# Reshaping an antibody interface against a DUF3783 protein

The target is a DUF3783 domain-containing protein from Oscillospiraceae, possibly a single domain of it. The site addressed by the binder, an antibody Fv, spans a helical surface and neighboring loops. All structures and binding outcomes here come from computation rather than measurement.

Target sequence: MTKVLLYNIEKGKAAKIKMLCHKLNIASQTVSKEEFGLKLKSLLGLDDDKTVKADSDFDEEMLYLADFYGAMLNIFLNQLKRQKTPVALKAVKTDTNIEFTSYELYREISAEREVLNNK

Starting Fv: VH: QVQLVQSGAEVKKPGSSVKVSCKASGYSFSTSLLSWVRQAPGQGLEYLGYILALLDVTNYNDKFKGRVTITADKSTSTAYMELSSLRSEDTAVYYCARQKRPTEPTSLDVWGQGTMVTVSS VL: DVVMTQSPLSLPVTLGQPASISCRSSQSLLGSNGDTLLYWFQQRPGQSPRRLIYKASERDSGVPDRFSGSGSGTDFTLKISRVEAEDVGVYYCMQDLYDPLTFGQGTKLEIK

A model of the two together, with the target as the first chain:
Amino acid sequence: MTKVLLYNIEKGKAAKIKMLCHKLNIASQTVSKEEFGLKLKSLLGLDDDKTVKADSDFDEEMLYLADFYGAMLNIFLNQLKRQKTPVALKAVKTDTNIEFTSYELYREISAEREVLNNK
Amino acid sequence: QVQLVQSGAEVKKPGSSVKVSCKASGYSFSTSLLSWVRQAPGQGLEYLGYILALLDVTNYNDKFKGRVTITADKSTSTAYMELSSLRSEDTAVYYCARQKRPTEPTSLDVWGQGTMVTVSS
Amino acid sequence: DVVMTQSPLSLPVTLGQPASISCRSSQSLLGSNGDTLLYWFQQRPGQSPRRLIYKASERDSGVPDRFSGSGSGTDFTLKISRVEAEDVGVYYCMQDLYDPLTFGQGTKLEIK
């Protein structure tokens, strides 16, 4: 199921991103700070593991982009720019990163600065 | 019932333009991608581009760079493909086809009947 | 762009015999949700293309049981268990996991 997880995004900006998701029939969810220590797999409802790793806080904006197909990823990313709601840290779901917590993902991609549209 | 109905055949001279229409019915036109595909006589299928009318987003095959324009009119549920600077090799049947939603994609599930465009001097 | 390569390009078949068409992609077509985004189309003479198979193996409504799709990753096959006269036409594979969508070259099926 195509879904966007939103992290640390100000309420007005988050509402614009969620409206875009709604128009595109994409599910969206704001992840609370208490959930940053859950596995992404668990956040997406792909298992029942409720283990929360300690010391899992970060403040930077981030998006996690799950199960985008064909042109939809390009359309979504271009619309973020067009509506002036860019988010610097973005990661596409992979078989590897689905096993991370949100915090571990943040650490991985912020260290590498590897996002779909930042190169 | 879902249906795509295209405009009639056209005979054009080299250097002119053609605009083919594709009227959709039976589904939510603006929220689906609509693609254009052509086929020269005896040849395979060649992708031209798409439009998502909801957001007025288009993308084009680089082979046709600058010559193809895809537009839509949401009020009439009609898409248009315009090809300019026509050449004899642009002689083909032009199809529109729907990609239902990309989030659970069932791609190119409905096709128009095709529009023959003949370019001859 | 993902390259789709079909073989054979021409397939003469005796009526009532099986037919098999191969399609290979330059990249895996396995989506992150586990779906394989490979499609098969039939184009009868003088007609628009018609989708036969989606998700590599799922038959569209109204497609006869003699048509089946199989394969995974980069290697795919369309099979017709018993070719009928109405099956004459050109068959295309297509992928839409990656933008832009891309077609194979087509396989012309003829009754010999």
């Amino acid at each position: 199921m195509t879904k966007v997880l939103l992290y640390n995004i100000e309420k007005g900006k988050a509402a614009k991103i969620k409206m875009l998701c709604h128009k595109l029939n994409i599910a969206s969810q704001t992840v609370s700070k208490e959930e940053f220590g859950l596995k992404l797999k668990s956040l997406l409802g792909l298992d029942d593991d409720k283990t929360v790793k300690a010391d899992s806080d970060f403040d930077e904006e981030m998006l996690y982009l799950a199960d985008f197909y064909g042109a939809m990823l390009n359309i979504f990313l271009n619309q973020l720019k067009r509506q002036k709601t860019p988010v610097a840290l973005k990661a596409v779901k992979t078989d590897t990163n689905i096993e991370f917590t949100s915090y571990e993902l943040y650490r991985e991609i912020s260290a590498e600065r590897e996002v779909l549209n930042n190169k | 019932q879902v249906q795509l109905v295209q405009s009639g055949a056209e005979v054009k001279k080299p250097g002119s333009s053609v605009k083919v229409s594709c009227k959709a019915s039976g589904y939510s036109f603006s929220t689906s991608l609509l693609s254009w595909v052509r086929q020269a006589p005896g040849q395979g299928l060649e992708y031209l581009g798409y439009i998502l009318a909801l957001l007025d987003v288009t993308n084009y095959n680089d082979k046709f760079k600058g010559r193809v324009t895809i537009t839509a009119d949401k009020s009439t549920s009609t898409a248009y493909m315009e090809l300019s600077s026509l050449r004899s090799e642009d002689t083909a049947v032009y199809y529109c086809a729907r990609q239902k939603r990309p989030t659970e994609p069932t791609s190119l599930d409905v096709w128009g009947q095709g529009t023959m465009v003949t370019v001859s001097s | 762009d993902v390259v789709m390569t079909q073989s054979p390009l021409s397939l003469p078949v005796t009526l009532g015999q099986p037919a098999s068409i191969s399609c290979r992609s330059s990249q895996s077509l396995l989506g992150s949700n586990g779906d394989t985004l490979l499609y098969w189309f039939q184009q009868r003479p003088g007609q628009s293309p018609r989708r036969l198979i989606y998700k590599a193996s799922e038959r569209d409504s109204g497609v006869p049981d003699r048509f089946s799709g199989s394969g995974s990753g980069t290697d795919f096959t369309l099979k017709i268990s018993r070719v009928e006269a109405e099956d004459v036409g050109v068959y295309y594979c297509m992928q839409d996991l990656y933008d832009p969508l891309t077609f194979g070259q087509g396989t012309k099926l003829e009754i010999k």

Binder residues carry H: for the heavy chain or L: for the light, and target residues have no prefix. Numbering is sequential along each chain. Each variant is built on the parent sequence, meaning the best design so far.

## The heavy chain against the helices

The first variant changes L to M at position H:52 and L to Q at position H:54, both in CDR-H2. The original leucines rest against I75 and K23, respectively.

The bottom line is poorer predicted binding. No reliable bound structure emerges, so any explanation is an inference: flexible methionine or polar glutamine may cover these side chains less well than leucine.

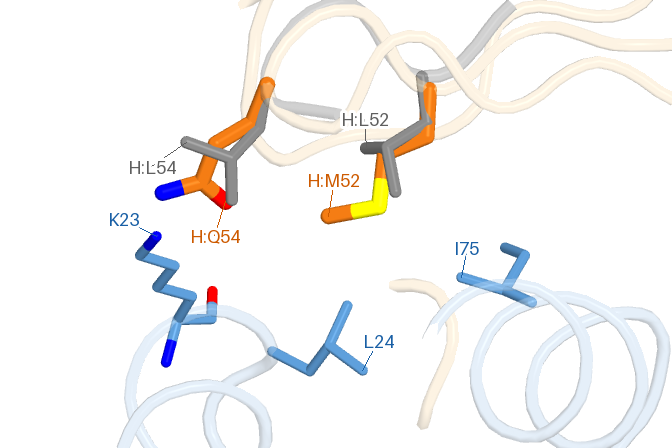
L to M at position H:52 and L to Q at position H:54, with old side chains in gray, new ones in orange, and target K23, L24 and I75 in blue. Dashes in these pictures mark polar contacts in a single prediction; the text counts only contacts that most of the models share.

The next variant combines L to I at position H:33, E to Q at position H:104 and T to F at position H:106. H:L33 in CDR-H1 grazes A71 and I75, while the two CDR-H3 residues make no lasting contact.

Predicted engagement of the target wanes. The binding geometry is uncertain, and the sparse original contacts do not explain the loss.

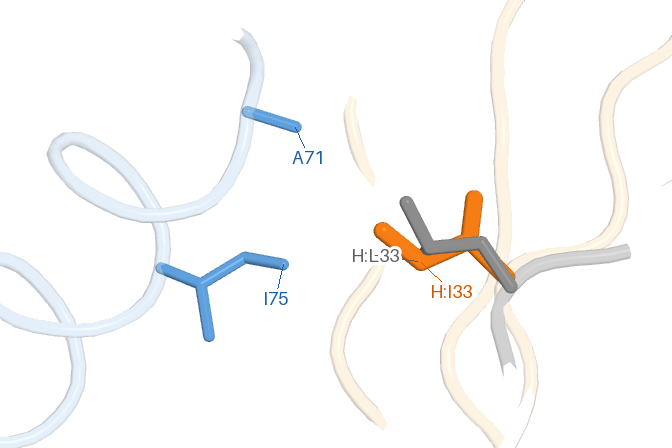
L to I at position H:33, near target A71 and I75.

## The helical surface and the loop around Y69

Three mutations come together: L to D at position H:55, S to G at position L:32 and N to D at position L:33. H:L55 lies against L24 and Q79 and makes a backbone hydrogen bond to R82. In CDR-L1, L:S32 hydrogen-bonds to D67, while L:N33 touches D67 and Y69 and hydrogen-bonds to the latter.

Against the parent sequence, modelled binding is weaker, with no dependable placement. One new carboxylate could be poorly hydrated beside L24, and the other could repel D67, but neither effect is isolated.

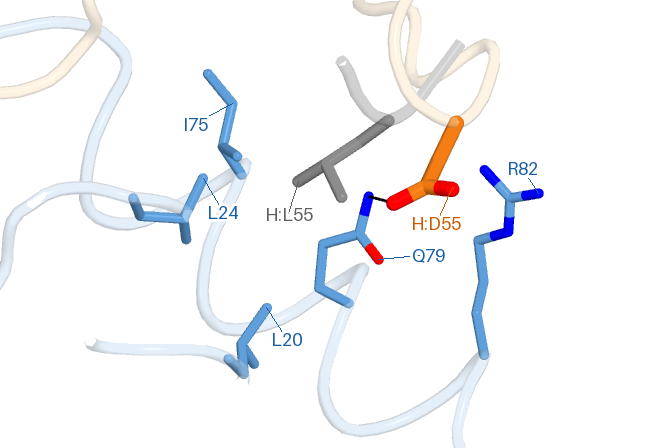
L to D at position H:55, among target L24, Q79 and R82.

Another variant changes P to V at position H:102, S to T at position L:32 and N to S at position L:33. The proline sits against M72, and the light-chain pair holds D67 and Y69.

The combination seems unfavorable to predicted binding, and its contacts cannot be assigned. Losing proline may loosen CDR-H3, or serine may lack asparagine's reach.

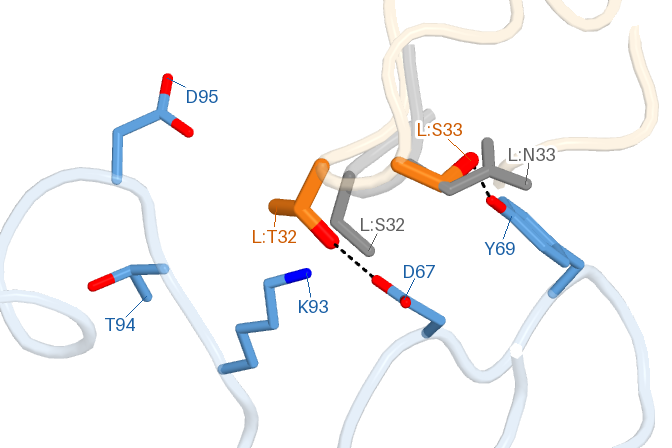
S to T at position L:32 and N to S at position L:33, near target D67, Y69 and K93.

Next come L to V at position H:52, P to Y at position H:105 and N to W at position L:33. The leucine contacts I75, while the proline and asparagine both meet Y69.

Relative to the parent sequence, these mutations weaken the computed association and leave no trustworthy complex. Two large aromatics may crowd Y69, or the shorter valine may leave a gap.

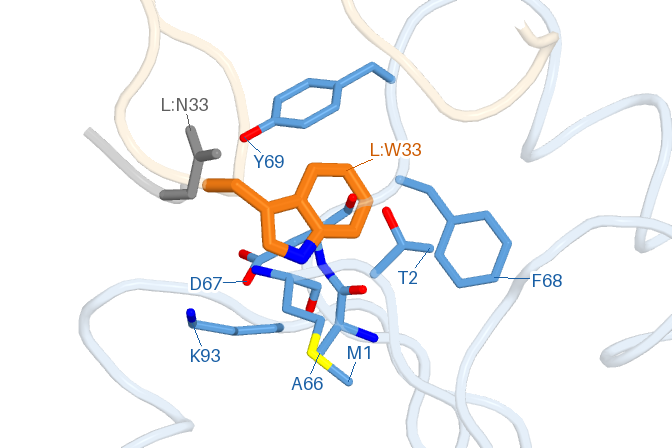
N to W at position L:33, overlaid on the parent's pose near target T2, D67 and Y69.

A single mutation, L to H at position H:55, replaces the leucine that meets L24, Q79 and R82.

Predicted affinity declines from that of the parent sequence. The new arrangement is unresolved, but in this background a polar ring probably suits the surface around L24 less well than leucine does.

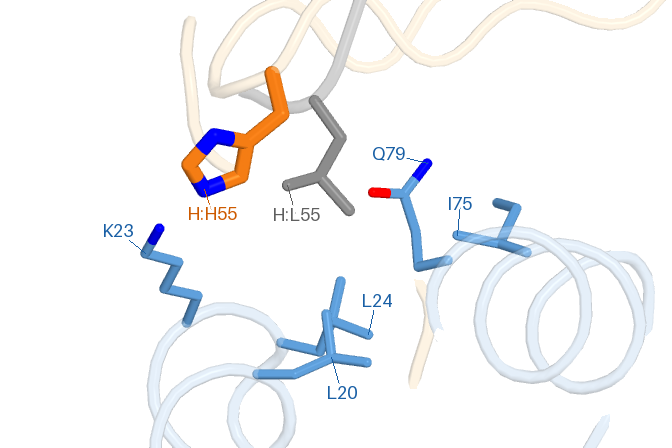
L to H at position H:55, overlaid on the parent's pose near target K23, L24 and Q79.

## The A71 and I75 patch and its surroundings

This variant carries Y to Q at position H:50, T to A at position H:103 and L to G at position L:97. H:Y50 covers A71 and I75, and H:T103 touches T2. L:L97 leans on Y69 and shares a main-chain hydrogen bond with G70.

On balance, predicted binding is about the same, and the mutations are not kept. H:Q50 only brushes its patch, and contacts from H:L52 to I75, H:L55 to Q79 and L:N33 to D67 disappear. However, H:A103 meets M72 and bonds to Y69 through its backbone, while H:N59 reaches A71. L:G97 retains the G70 bond, which needs no side chain. The gains plausibly offset the losses.

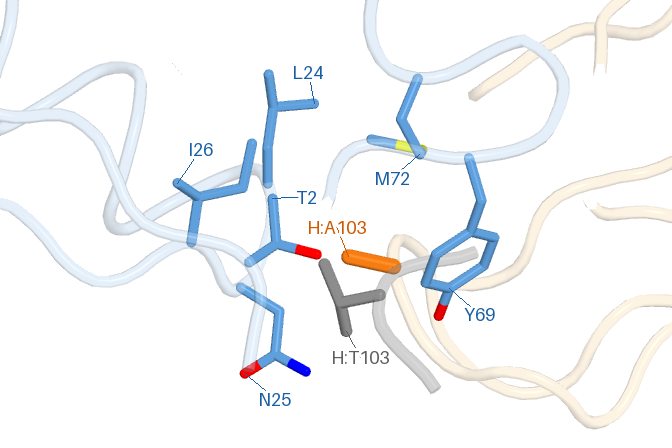
T to A at position H:103, near target T2, Y69 and M72.

The following variant changes Y to H at position H:50, L to K at position H:54 and R to N at position H:101. The tyrosine covers A71 and I75, the leucine meets K23, and the arginine skims N25.

Modelled engagement wanes, with no clear bound arrangement. Repulsion between the new lysine and K23 is one possible contributor.

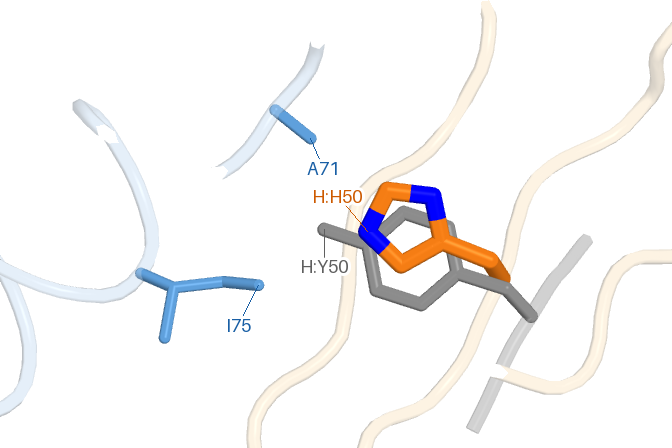
Y to H at position H:50, beside target A71 and I75.

Now Y to I at position H:50 joins L to H at position H:55 and S to Y at position L:32. The original residues contact the A71 patch, the L24 surface and D67, respectively.

Variant and parent are roughly equivalent in predicted binding, so the parent sequence stays. H:I50 scarcely reaches A71, but H:N59 now covers A71 and I75. H:H55 rests on K23 and hydrogen-bonds to its backbone, and L:Y32 lies against D67 and Y69. Meanwhile H:L52 loses I75, H:L54 loses K23 and L:N33 loses D67. Histidine, unfavorable alone, is tolerated here, perhaps because the accompanying mutations let the interface rearrange.

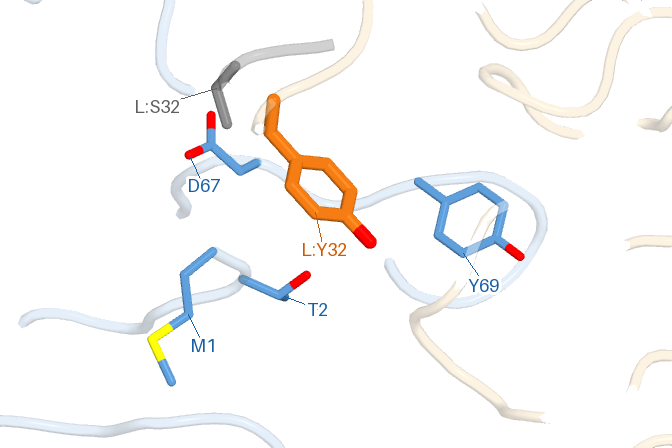
S to Y at position L:32 near target D67 and Y69, with the parent overlaid on the new pose.

Another pairing is Y to F at position H:50 with S to R at position L:32. It removes the hydroxyl from the ring over A71 and I75 and replaces the serine bonded to D67.

The pair appears unfavorable to computed binding and yields no convincing structure. Arginine might be expected to pair with D67, but its shape may fit poorly, or the tyrosine hydroxyl may matter.

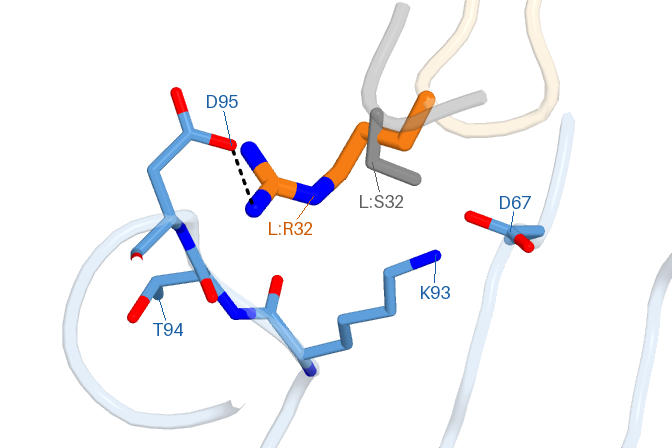
S to R at position L:32, near target D67, K93 and D95.

## The light-chain loops

In CDR-L3, D to W at position L:99 replaces a residue that touches A71 and hydrogen-bonds to N74.

Relative to the parent sequence, the predicted association weakens. Tryptophan cannot be placed with confidence; it is probably too bulky here, and it cannot accept hydrogen bonds as aspartate does.

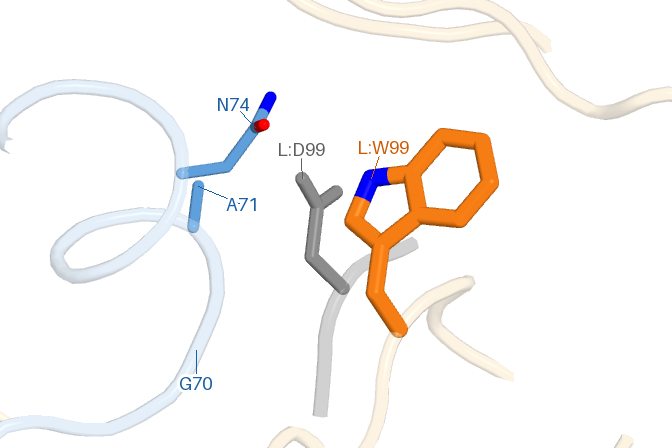
D to W at position L:99, beside target G70, A71 and N74.

The next variant pairs S to T at position L:32 with D to N at position L:96. The serine bonds to D67, and the aspartate lightly contacts G70.

Predicted affinity improves, and this variant becomes the parent sequence. L:T32 keeps the D67 bond and adds packing against K93, while L:N96 grazes Y69 and G70. H:T103 gains a backbone hydrogen bond to Y69 as L:N33 loses its hold on that residue. Threonine's extra methyl group or the removal of a negative charge could be responsible. Threonine also appears in an earlier, weaker variant, so it is no guarantee of a gain.

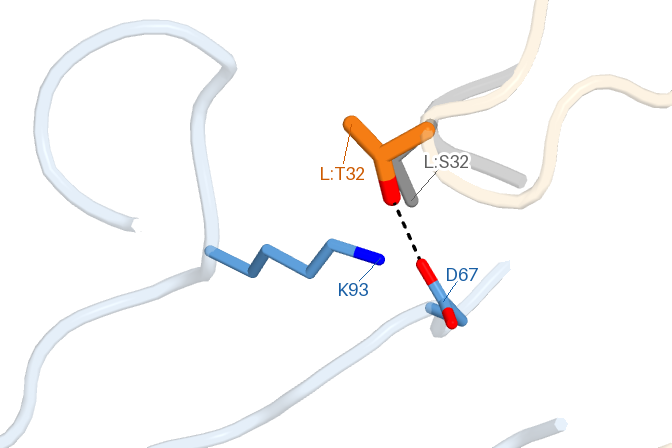
S to T at position L:32, beside target D67 and K93.

## CDR-H2 and CDR-H3

On this parent, V to F at position H:57 enlarges a side chain that touches Q79.

The result is improved predicted binding, and the mutation is carried forward. H:F57 trades Q79 for N74, I75 and N78. Its broad ring likely spans adjacent helical turns that valine cannot cover.

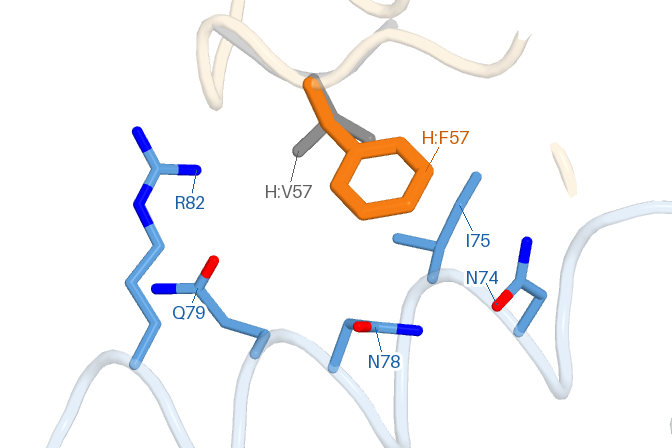
V to F at position H:57, along target N74, I75, N78 and Q79.

A further variant combines P to L at position H:105, S to G at position H:107 and E to I at position L:58. In the current parent the proline only skims Y69, and the other two make no sustained target contact.

Predicted engagement intensifies, and all three mutations are kept. H:L105 settles against Y69, L:T32 gains hydrogen bonds to Y69, and H:T103 exchanges I26 for T2. H:G107 and L:I58 still lack steady contacts. Better nonpolar coverage of Y69 is a plausible cause, although indirect effects of the other two cannot be excluded.

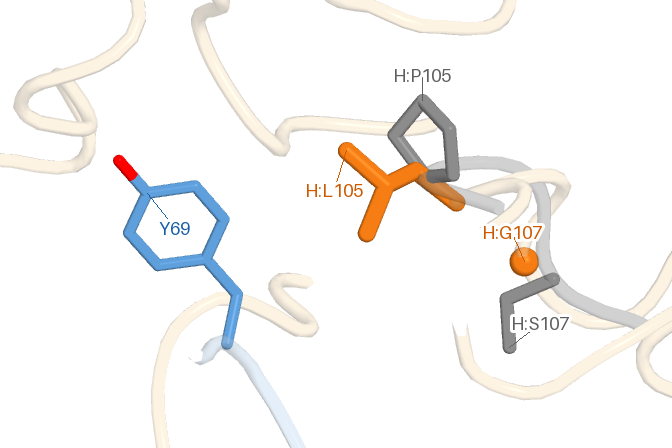
P to L at position H:105 and S to G at position H:107, with target Y69.

## What the target wants from a binder

This last variant is the best overall. Its predicted binding is far better than that of the starting Fv, though confidence in the modelled interface is moderate.

Final Fv: VH: QVQLVQSGAEVKKPGSSVKVSCKASGYSFSTSLLSWVRQAPGQGLEYLGYILALLDFTNYNDKFKGRVTITADKSTSTAYMELSSLRSEDTAVYYCARQKRPTELTGLDVWGQGTMVTVSS VL: DVVMTQSPLSLPVTLGQPASISCRSSQSLLGTNGDTLLYWFQQRPGQSPRRLIYKASIRDSGVPDRFSGSGSGTDFTLKISRVEAEDVGVYYCMQNLYDPLTFGQGTKLEIK

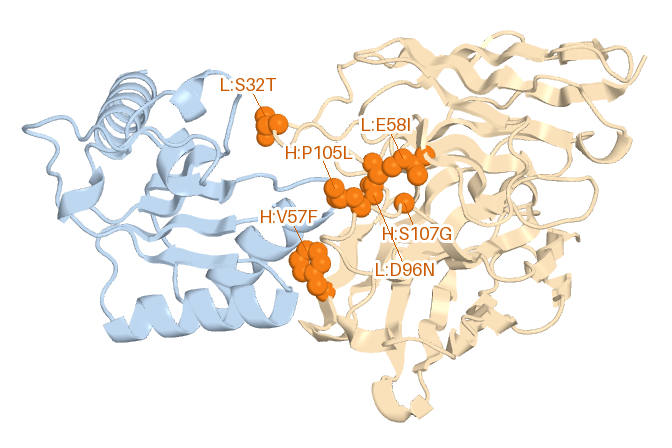
The final complex, with the target in pale blue, the binder in pale orange and the mutated side chains as orange spheres.

On the helices, the predictions favor a largely nonpolar CDR-H2, with tyrosine at H:50, leucines at H:52, H:54 and H:55, and phenylalanine at H:57, the only gain traced to a single mutation. H:P102 and H:T103 cover nearby M72.

Around Y69, they favor aliphatic packing from H:L105, L:L37 and L:L97, bordered by compact hydrogen-bonding residues. L:T32 and L:N33 both engage D67 and Y69 in the final model, the L:L97 backbone holds G70, and L:D99 bonds to N74.

The predictions argue most directly against tryptophan at L:99 and histidine introduced alone at H:55. Combined mutations suggest, less firmly, avoiding replacement of L:N33 and the placement of like charges beside D67 or K23.